Antibody substitutions against the toxin RelE

The target is RelE, the toxin of a bacterial addiction module, or toxin-antitoxin pair. The binder is an antibody Fv.

Target sequence: MSKPAPVSVIETPEFLAATRRMMTDEERGLLVDYLAYNPVAGDLIPGTGGVRKLRWGLDGRGKRGGARVVYFYHSEAMPLFALTVYAKSERADLSQADRNDFRRLTAMLADAYTKGSKR

Starting binder: VH: EVQLLESGGGLVQPGGSLRLSCAASGFEIFLYAIAWVRQAPGKGLEWVSRISGFIGFTHYADSVKGRFTISRDNSKNTLYLQMNSLRAEDTAVYYCAGNLDWVFRASGESEDLYLTHWGQGTLVTVSS VL: DIQMTQSPSSLSASVGDRVTITCRASQSISSLLAWYQQKPGKAPKLLIYKASSLQTGVPSRFSGSGSGTEFSLTISGLQPDDFATYYCQQFYTYTSTFGQGTKVEIK

A model of the two together, with the target as the first chain:
Amino acid sequence: MSKPAPVSVIETPEFLAATRRMMTDEERGLLVDYLAYNPVAGDLIPGTGGVRKLRWGLDGRGKRGGARVVYFYHSEAMPLFALTVYAKSERADLSQADRNDFRRLTAMLADAYTKGSKR
Amino acid sequence: EVQLLESGGGLVQPGGSLRLSCAASGFEIFLYAIAWVRQAPGKGLEWVSRISGFIGFTHYADSVKGRFTISRDNSKNTLYLQMNSLRAEDTAVYYCAGNLDWVFRASGESEDLYLTHWGQGTLVTVSS
Amino acid sequence: DIQMTQSPSSLSASVGDRVTITCRASQSISSLLAWYQQKPGKAPKLLIYKASSLQTGVPSRFSGSGSGTEFSLTISGLQPDDFATYYCQQFYTYTSTFGQGTKVEIK
């Protein structure tokens, strides 16, 4: 089976800061590669306009199932946005206000990329 | 233009409470980690608390943990610091600050955790 | 957790002098260190990030160096506007910490 072409991944400053606390640069590279080839693997978060949450294992130190990766993917017409990461124990659910804030973000990003203008 | 503006400082008795506000303009606070940093008169800078972008995870210095609560209202684009059980050593100018030079990057190699933008500060005086 | 120690605590210098301020971390922080300038009654201003990168708008007479545990800020050709207090900051952890400051005074 040939894999589809990978999507472009943009890492936000928050994603970079969070991953530095939780994993090595090599592990972050593996996560980014995984997202690039599997953009819809994470579960959709309702009410966010396309934000997903993915369970990610942290190997090599005995930390299994330790991370939750939050990202936005709309279509192959725009890059995937790696937004943040947090430990499994830090948060259970997003509030309605959180989901509304994400929806505003995803609408802004989708609009910016469907117009073909980026400044 | 990008601005941070603190307010809510004043004189309060030990054991009292005060809520500081940091109004943001020119950017969405939802996207950024924002911190409170304080400076006692004639002293150096002390990091107090931060809230992360997006999910909003919070962290506190040991000196304030359990007494101070950072929060935000993204619809008002405003950050708050609720200060309870105030002590004389909490007397300081309180700044809100963040790294607001956020840039989308395809390769994502740099970390921007230093503080590029600061408010002007608000004075809290805890005295009987 | 990570202690940042600045030296000297103060210094006196003349316009035109070359001054160097040092900052030592209690553990390695890679190059994740910033330098700030603060004048009385004003908020701090970022000068240097990632140990050696000059912030936009900062004069080139400011330079930073170091990695690991030892860092320095150098001002080559001190100007009247440079008399201020300087702070280093580690941003290796969420809970960043500052050095105690170095006051640069006119001689």
């Amino acid at each position: 089976m040939s894999k589809p072409a990978p999507v472009s991944v943009i890492e936000t400053p928050e994603f970079l800061a969070a991953t530095r606390r939780m994993m090595t640069d090599e592990e972050r590279g593996l996560l980014v590669d995984y997202l690039a080839y599997n953009p819809v693997a994470g579960d959709l978060i309702p009410g966010t306009g396309g934000v997903r949450k993915l369970r990610w294992g942290l190997d090599g130190r005995g930390k299994r199932g330790g991370a939750r990766v939050v990202y936005f993917y709309h279509s192959e017409a725009m890059p995937l946005f790696a937004l943040t990461v947090y430990a499994k124990s830090e948060r259970a659910d997003l509030s309605q206000a959180d989901r509304n804030d994400f929806r505003r973000l995803t609408a802004m990003l989708a609009d910016a990329y469907t117009k073909g203008s980026k400044r | 233009e990008v601005q941070l503006l603190e307010s809510g400082g004043g004189l309060v008795q030990p054991g009292g409470s005060l809520r500081l506000s940091c109004a943001a303009s020119g950017f969405e606070i939802f996207l950024y980690a924002i911190a409170w940093v304080r400076q006692a008169p004639g002293k150096g800078l002390e990091w107090v608390s931060r809230i992360s972008g997006f999910i909003g995870f919070t962290h506190y210095a040991d000196s304030v943990k359990g007494r101070f609560t950072i929060s935000r209202d993204n619809s008002k684009n405003t950050l708050y610091l609720q200060m309870n059980s105030l002590r004389a050593e909490d007397t300081a100018v309180y700044y809100c600050a963040g790294n607001l030079d956020w840039v989308f990057r395809a390769s994502g190699e740099s970390e921007d955790l230093y503080l590029t933008h600061w408010g002007q500060g608000t004075l809290v005086t805890v005295s009987s | 957790d990570i202690q940042m120690t600045q030296s000297p605590s103060s210094l006196s210098a003349s316009v035109g002098d070359r001054v160097t301020i040092t900052c030592r971390a209690s553990q390695s922080i890679s190059s994740l260190l910033a330098w700030y300038q603060q004048k009385p009654g004003k908020a701090p201003k970022l000068l240097i990030y990632k140990a050696s990168s000059l912030q936009t708008g900062v004069p080139s007479r400011f330079s930073g160096s170091g990695s690991g545990t030892e860092f320095s800020l150098t001002i080559s050709g001190l100007q009247p506007d440079d008399f201020a207090t300087y702070y280093c900051q580690q941003f290796y952890t969420y809970t960043s910490t500052f050095g105690q400051g170095t006051k640069v005074e006119i001689k």

Binder residues carry the prefix H: (heavy chain) or L: (light chain), and target residues carry none. Numbering runs sequentially along each chain. All structures and effects described here are computed, not measured.

The site includes a helical stretch from P13 to R21, a hydrophobic patch formed by F81, L83, F102, L105 and L109, and an edge around Y86, E90 and R91. Each mutant is made from and compared with the reference, the best design so far, beginning with the starting binder.

Is H:F54N tolerated without loss of predicted affinity? Result: No, the loss is large. In CDR-H2, the phenylalanine lies against T12, E14, L83, F102 and L105. With asparagine, the binder cannot be placed reliably. A small polar amide is probably a poor substitute for a ring on this largely hydrophobic surface.

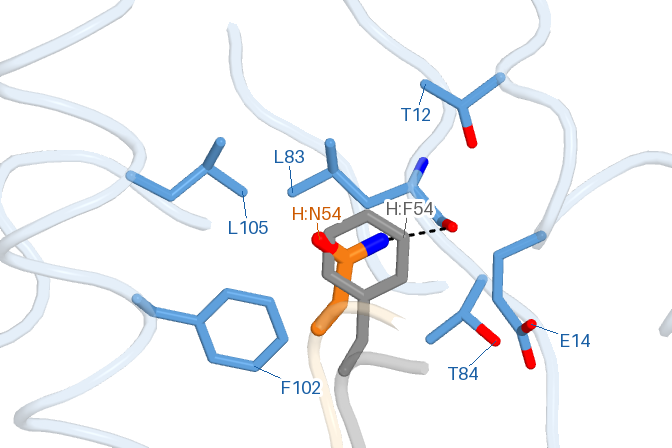
H:F54N near T12, E14, L83, F102 and L105, with the old side chain gray, the new one orange and target residues blue. Here and below, any dashes link polar atoms that lie close in one sampled model; the description keeps to bonds found in a majority of the models.

If the binder carried H:G53Y, would its predicted binding get stronger? Result: No, it would weaken greatly. The glycine backbone hydrogen-bonds to E14, whereas the tyrosine mutant yields no trustworthy complex. The loop may lack room for a side chain here, or need a backbone shape that glycine adopts easily.

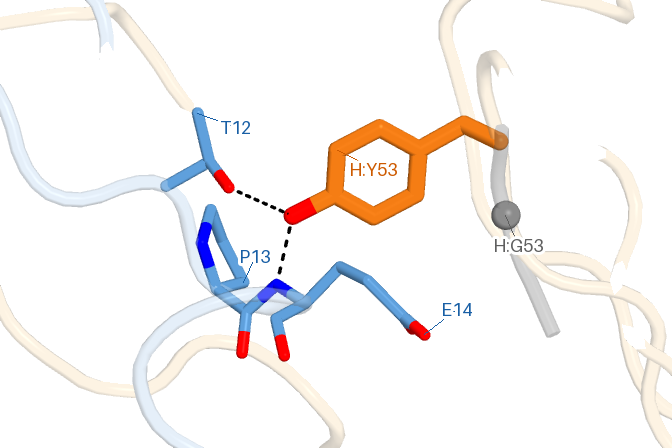
H:G53Y with T12, P13 and E14.

Does H:A106R/H:E111D weaken or strengthen the modelled grip? Result: It strengthens it, and this mutant becomes the reference. In CDR-H3, H:A106 only grazes I10, and the arginine finds no lasting partner. H:D111 keeps the glutamate's salt bridge to R20 with a shorter side chain, while L:K50 comes near R20, a like charge. These contacts do not explain the gain, and neither substitution can be credited alone.

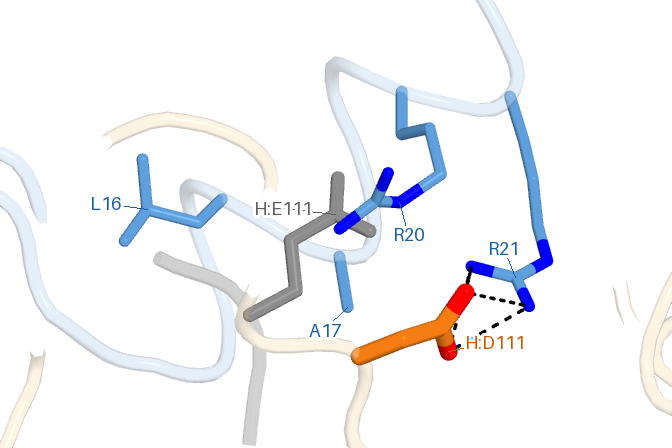
H:E111D with L16, A17, R20 and R21.

What consequence does H:S52G/H:F57I/H:D112S have for binding? Result: Predicted binding becomes stronger, and all three substitutions pass into the reference. H:G52 skims E14 as the serine does, and H:I57 retains the ring's contacts with Y86, E90 and R91. H:S112 trades the aspartate's contact with A17 for contact with P13 and a hydrogen bond to E14. H:I55 also gains T84 and Y86, and H:F104 gains T12. Removing an acid near E14 and trimming CDR-H2 may together allow a closer fit.

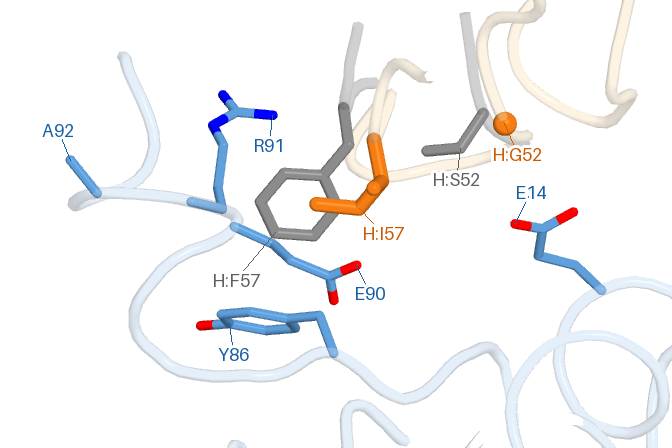
H:F57I and H:S52G with E14, Y86, E90 and R91.

Can the binder take H:G52K/H:F104L/L:L32I without losing affinity? Result: No, predicted affinity falls. Where glycine hardly meets the target, lysine forms a salt bridge with E14, touches T84 and hydrogen-bonds to the V85 backbone. However, E14 loses its bonds to H:R50 and H:S112, and R21 loses its salt bridge to H:D111. H:L104 gives up the ring's contacts with T12, F81 and L109, while L:I32 rests on R20 instead of brushing R21. The lysine may displace existing partners, though its effect is not isolated.

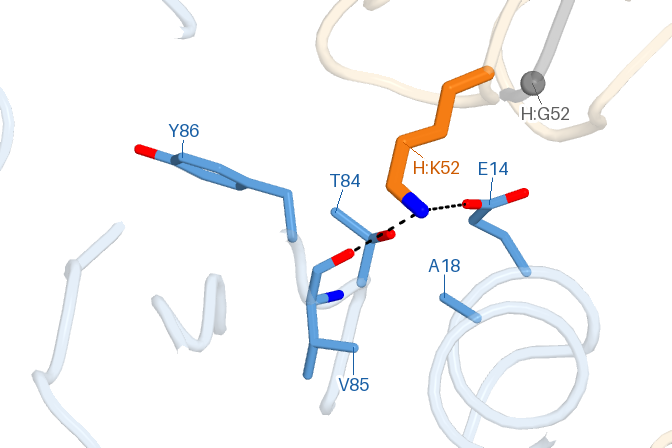
H:G52K with E14, T84, V85 and Y86.

With H:R105K/H:L113D, would binding get stronger? Result: No, it is predicted to stay about the same, so the reference stands. H:R105 has no stable partner, and lysine merely brushes I10. H:D113 replaces leucine's packing against R21 with a salt bridge, but H:D111 loses its own bridge to R21, and H:S112 its bond to E14. One acid appears to take over from another without net benefit.

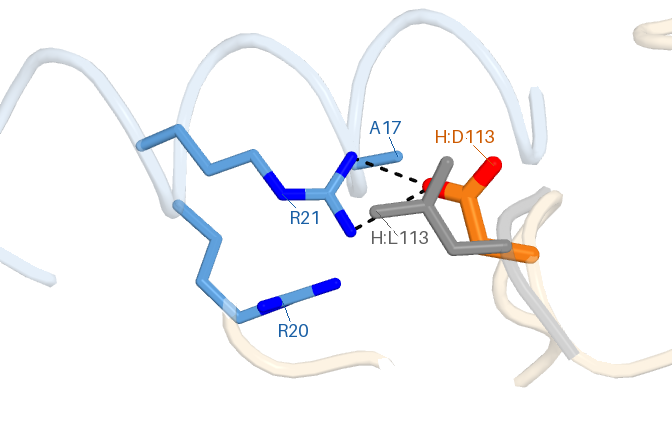
H:L113D with A17, R20 and R21.

Does H:D111T/L:Y94G loosen or tighten the grip? Result: It loosens it greatly in the prediction. H:D111 touches A17 and forms salt bridges with R20 and R21, whereas neutral threonine holds no consistent contact. In CDR-L3, glycine leaves only a faint touch where tyrosine lies against R21. Losing charge pairing and packing around the same arginines plausibly accounts for the drop.

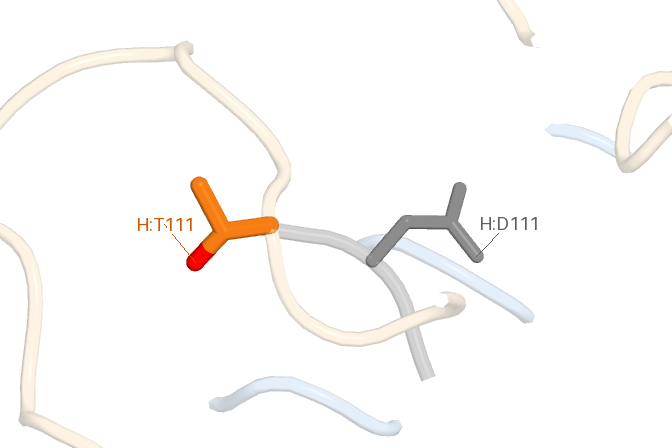
H:D111T, with the old binder laid onto the new pose and no target residue near enough to draw.

How does H:G108Q/H:D111E/L:F91D affect binding? Result: Predicted binding becomes weaker. H:G108 skims L16 and R20, but glutamine settles on neither. H:E111 keeps the negative charge yet loses the aspartate's contacts. L:D91 now forms the salt bridges with R20 and R21, and its backbone hydrogen bond moves from R21 to R20. Elsewhere, H:L31 leaves L105 and L:Y92 loses its backbone bond to R21. Supplying an acid from another position is apparently not enough in this combination.

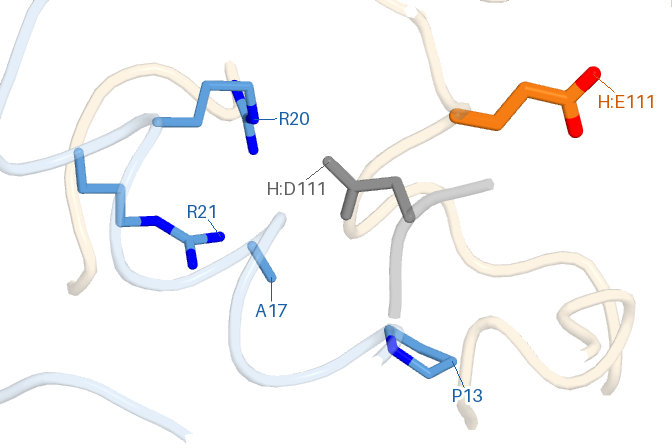
H:D111E with P13, A17, R20 and R21.

Is affinity preserved with H:I57W? Result: No, the model predicts a loss. Tryptophan keeps isoleucine's contacts with Y86 and E90 but not R91, and H:F104 slips off F81. Since phenylalanine also reaches R91 in the starting binder, the trouble may be the extra bulk of tryptophan rather than a ring as such.

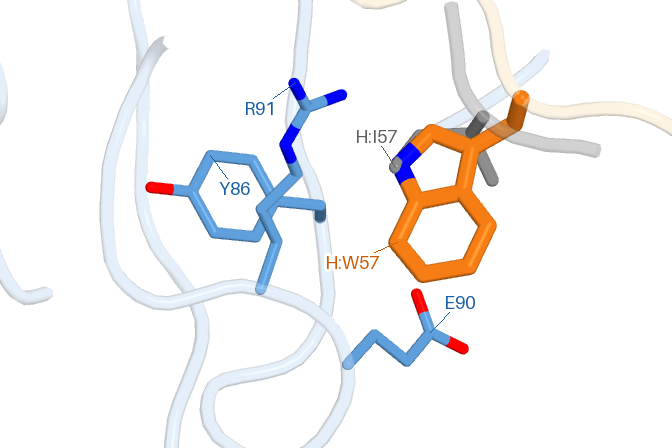
H:I57W with Y86, E90 and R91.

Would H:I55L/L:F91V/L:Y92L make the binder hold more tightly? Result: No, modelled binding stays about the same, and the substitutions are not kept. H:L55 covers T84, Y86, L94 and F102 as isoleucine does, without the backbone hydrogen bond to R91. L:V91 keeps its backbone bond to R21, while L:L92 loses its own. H:I57 leaves E90 and R91, but H:D111 gains packing against L16 and R20. Gains and losses may cancel, with either branched hydrocarbon suiting the surface beneath H:55.

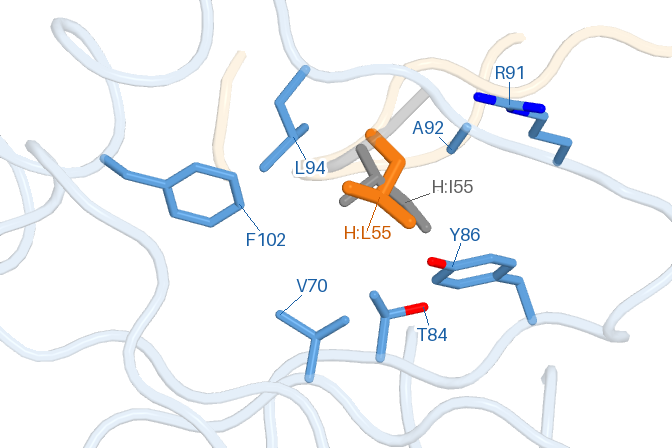
H:I55L with T84, Y86, R91, L94 and F102.

Does H:F54L/H:S112V/L:Y94W weaken or strengthen the hold on RelE? Result: It weakens the predicted hold greatly. H:L54 keeps L83 and F102 but misses T12, E14 and L105, and H:F30 also leaves F102. H:V112 still touches P13 but has no hydroxyl for E14. L:W94 extends tyrosine's R21 contact to A17 and A18. The changes are not separated, but together with H:F54N they suggest that H:54 needs the ring's breadth as well as its hydrophobicity.

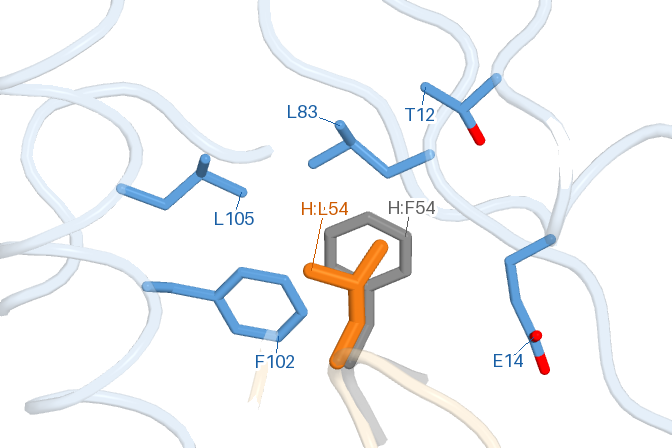
H:F54L with T12, E14, L83, F102 and L105.

What does H:F30N/H:G52Y do to binding? Result: Predicted binding becomes far weaker. In the reference, H:F30 of CDR-H1 rests against D101, F102 and L105, and H:G52 sits at the fringe of E14. The mutant has no dependable modelled arrangement, so its contacts cannot be read. Lost hydrophobic cover, crowding near E14, or both could be responsible.

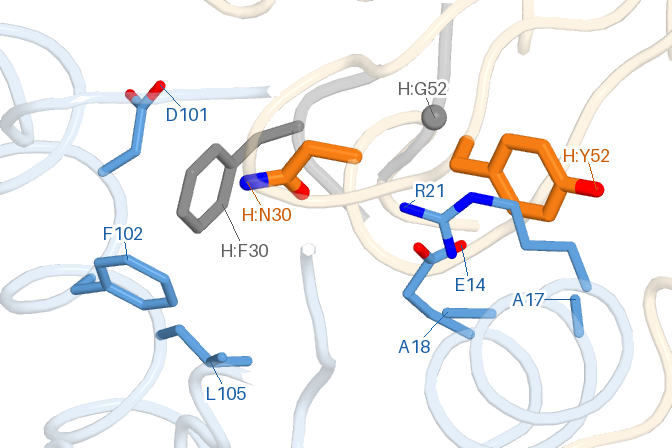
H:F30N and H:G52Y with E14, R21, D101, F102 and L105.

Is H:F104Q tolerated without loss of affinity? Result: Yes, predicted affinity is essentially unchanged, and the reference stays. Phenylalanine contacts T12, F81 and L109, while glutamine makes no persistent contact, and H:I57 also leaves R91. These contacts therefore seem dispensable. That points away from H:F104L as the cause of the earlier loss, and means the contacts lost with H:I57W do not fully explain that result.

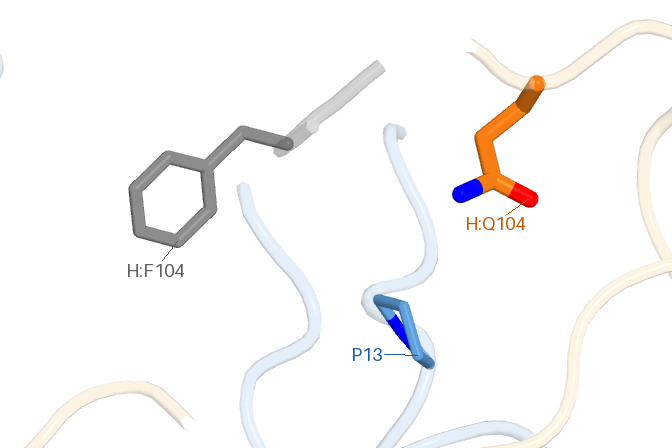
H:F104Q near P13, with the old binder laid onto the new pose.

If the binder carried H:G52D/H:F104I, would binding get stronger? Result: No, it is expected to weaken. Unlike glycine, H:D52 puts a negative charge beside E14. It also forms a salt bridge with R21, which loses its contacts with H:D111, H:L113 and L:F91. H:I104 touches L105 and L109 in place of the ring's T12, F81 and L109. Because H:104 tolerates glutamine, the aspartate is the likelier cause, through repulsion and competition for R21.

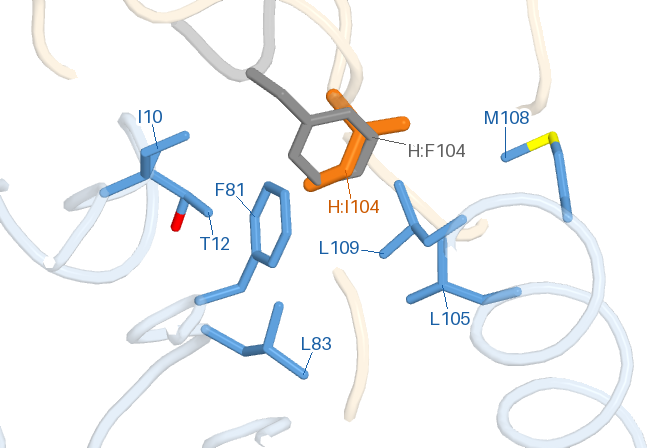
H:F104I with T12, F81, L105 and L109.

Does H:V103P weaken or strengthen the grip? Result: It strengthens the predicted grip, and this mutant becomes the reference. Valine has no regular contact, whereas proline nestles against T12 and P13. H:W102 gains M108, and H:S112 gains a hydrogen bond between its backbone and that of P13. Proline restricts backbone motion, so it may hold CDR-H3 in a suitable shape while adding packing of its own.

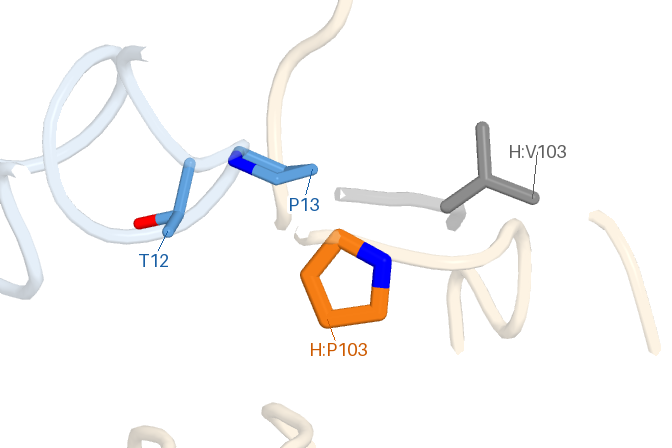
H:V103P with T12 and P13.

What consequence does H:S107Q have for binding? Result: Essentially none is predicted, and serine is retained. Serine only grazes E11 and L16, and glutamine finds no fixed partner. H:P103 leaves T12 and H:S110 lets go of P13 and R20, while L:Y92 gains a backbone bond to R20. This position appears peripheral.

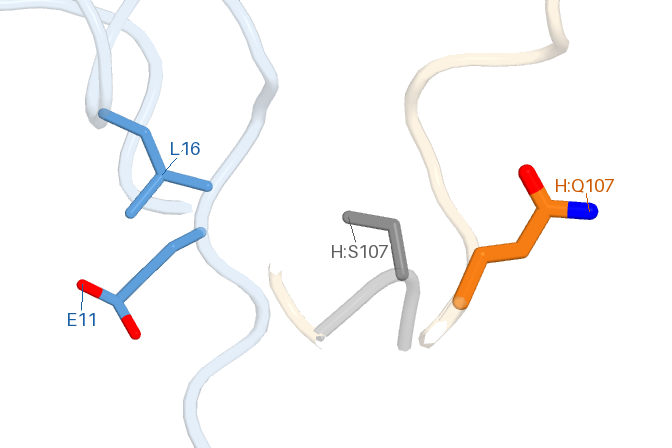
H:S107Q with E11 and L16.

Can H:G53N be introduced without loss of affinity? Result: No, predicted affinity drops. Glycine now only brushes E14, whereas asparagine lies against it and hydrogen-bonds to the L83 backbone. Its neighbor H:F54, however, loses T12 and E14. As with tyrosine, a side chain here may disturb the seating of that ring, at a cost the new bond does not repay.

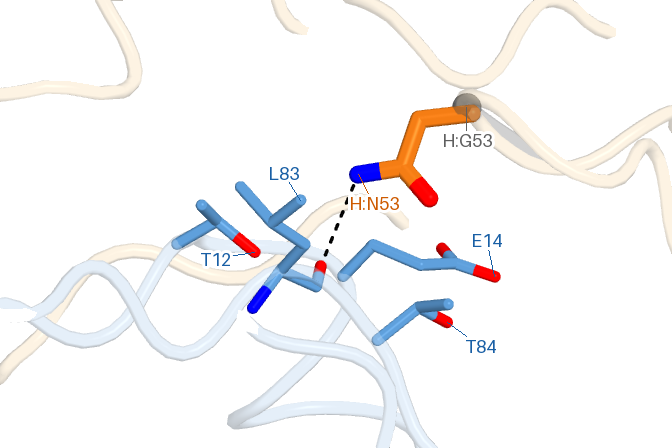
H:G53N with T12, E14, L83 and T84.

The best design overall carries H:S52G/H:F57I/H:V103P/H:A106R/H:E111D/H:D112S. Its interface is modelled with confidence, and its predicted binding is far better than that of the starting binder.

Final binder: VH: EVQLLESGGGLVQPGGSLRLSCAASGFEIFLYAIAWVRQAPGKGLEWVSRIGGFIGITHYADSVKGRFTISRDNSKNTLYLQMNSLRAEDTAVYYCAGNLDWPFRRSGESDSLYLTHWGQGTLVTVSS VL: DIQMTQSPSSLSASVGDRVTITCRASQSISSLLAWYQQKPGKAPKLLIYKASSLQTGVPSRFSGSGSGTEFSLTISGLQPDDFATYYCQQFYTYTSTFGQGTKVEIK

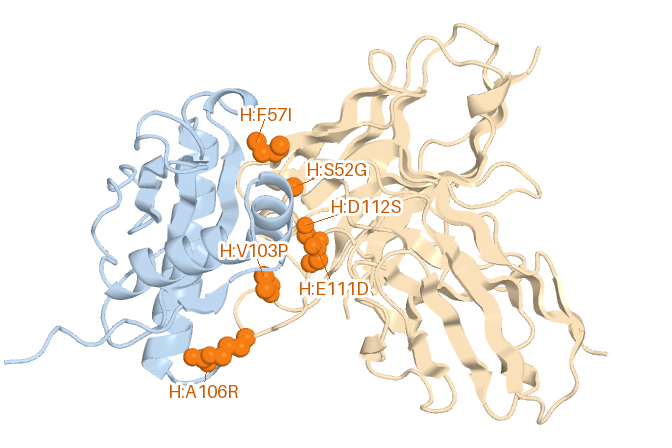
The final complex, with the target pale blue, the binder pale orange and side chains that differ from the start as orange spheres.

Against RelE, the predictions favor hydrophobic cover around L83, F102 and L105. Phenylalanine at H:54 is the best supported part of that cover, joined by H:F30 and by isoleucine or leucine at H:55. Isoleucine suits H:57 at the Y86 edge. Glycine is favored at H:53 and probably at H:52, where H:R50 and H:S112 already supply partners for nearby E14.

Along the helix, the predictions favor proline at H:103 against T12 and P13, and a short acid at H:111 facing R20 and R21, with L:Y94 against R21. The evidence for H:D111 and L:Y94, like that for H:F30, comes from combined substitutions. H:104 and H:107 are more forgiving, as each accepts glutamine.

The models disfavor smaller residues at H:54, side chains at H:53, large or charged residues at H:52, and tryptophan at H:57. New salt bridges that merely take E14, R20 or R21 from an existing partner bring no predicted gain in these mutants.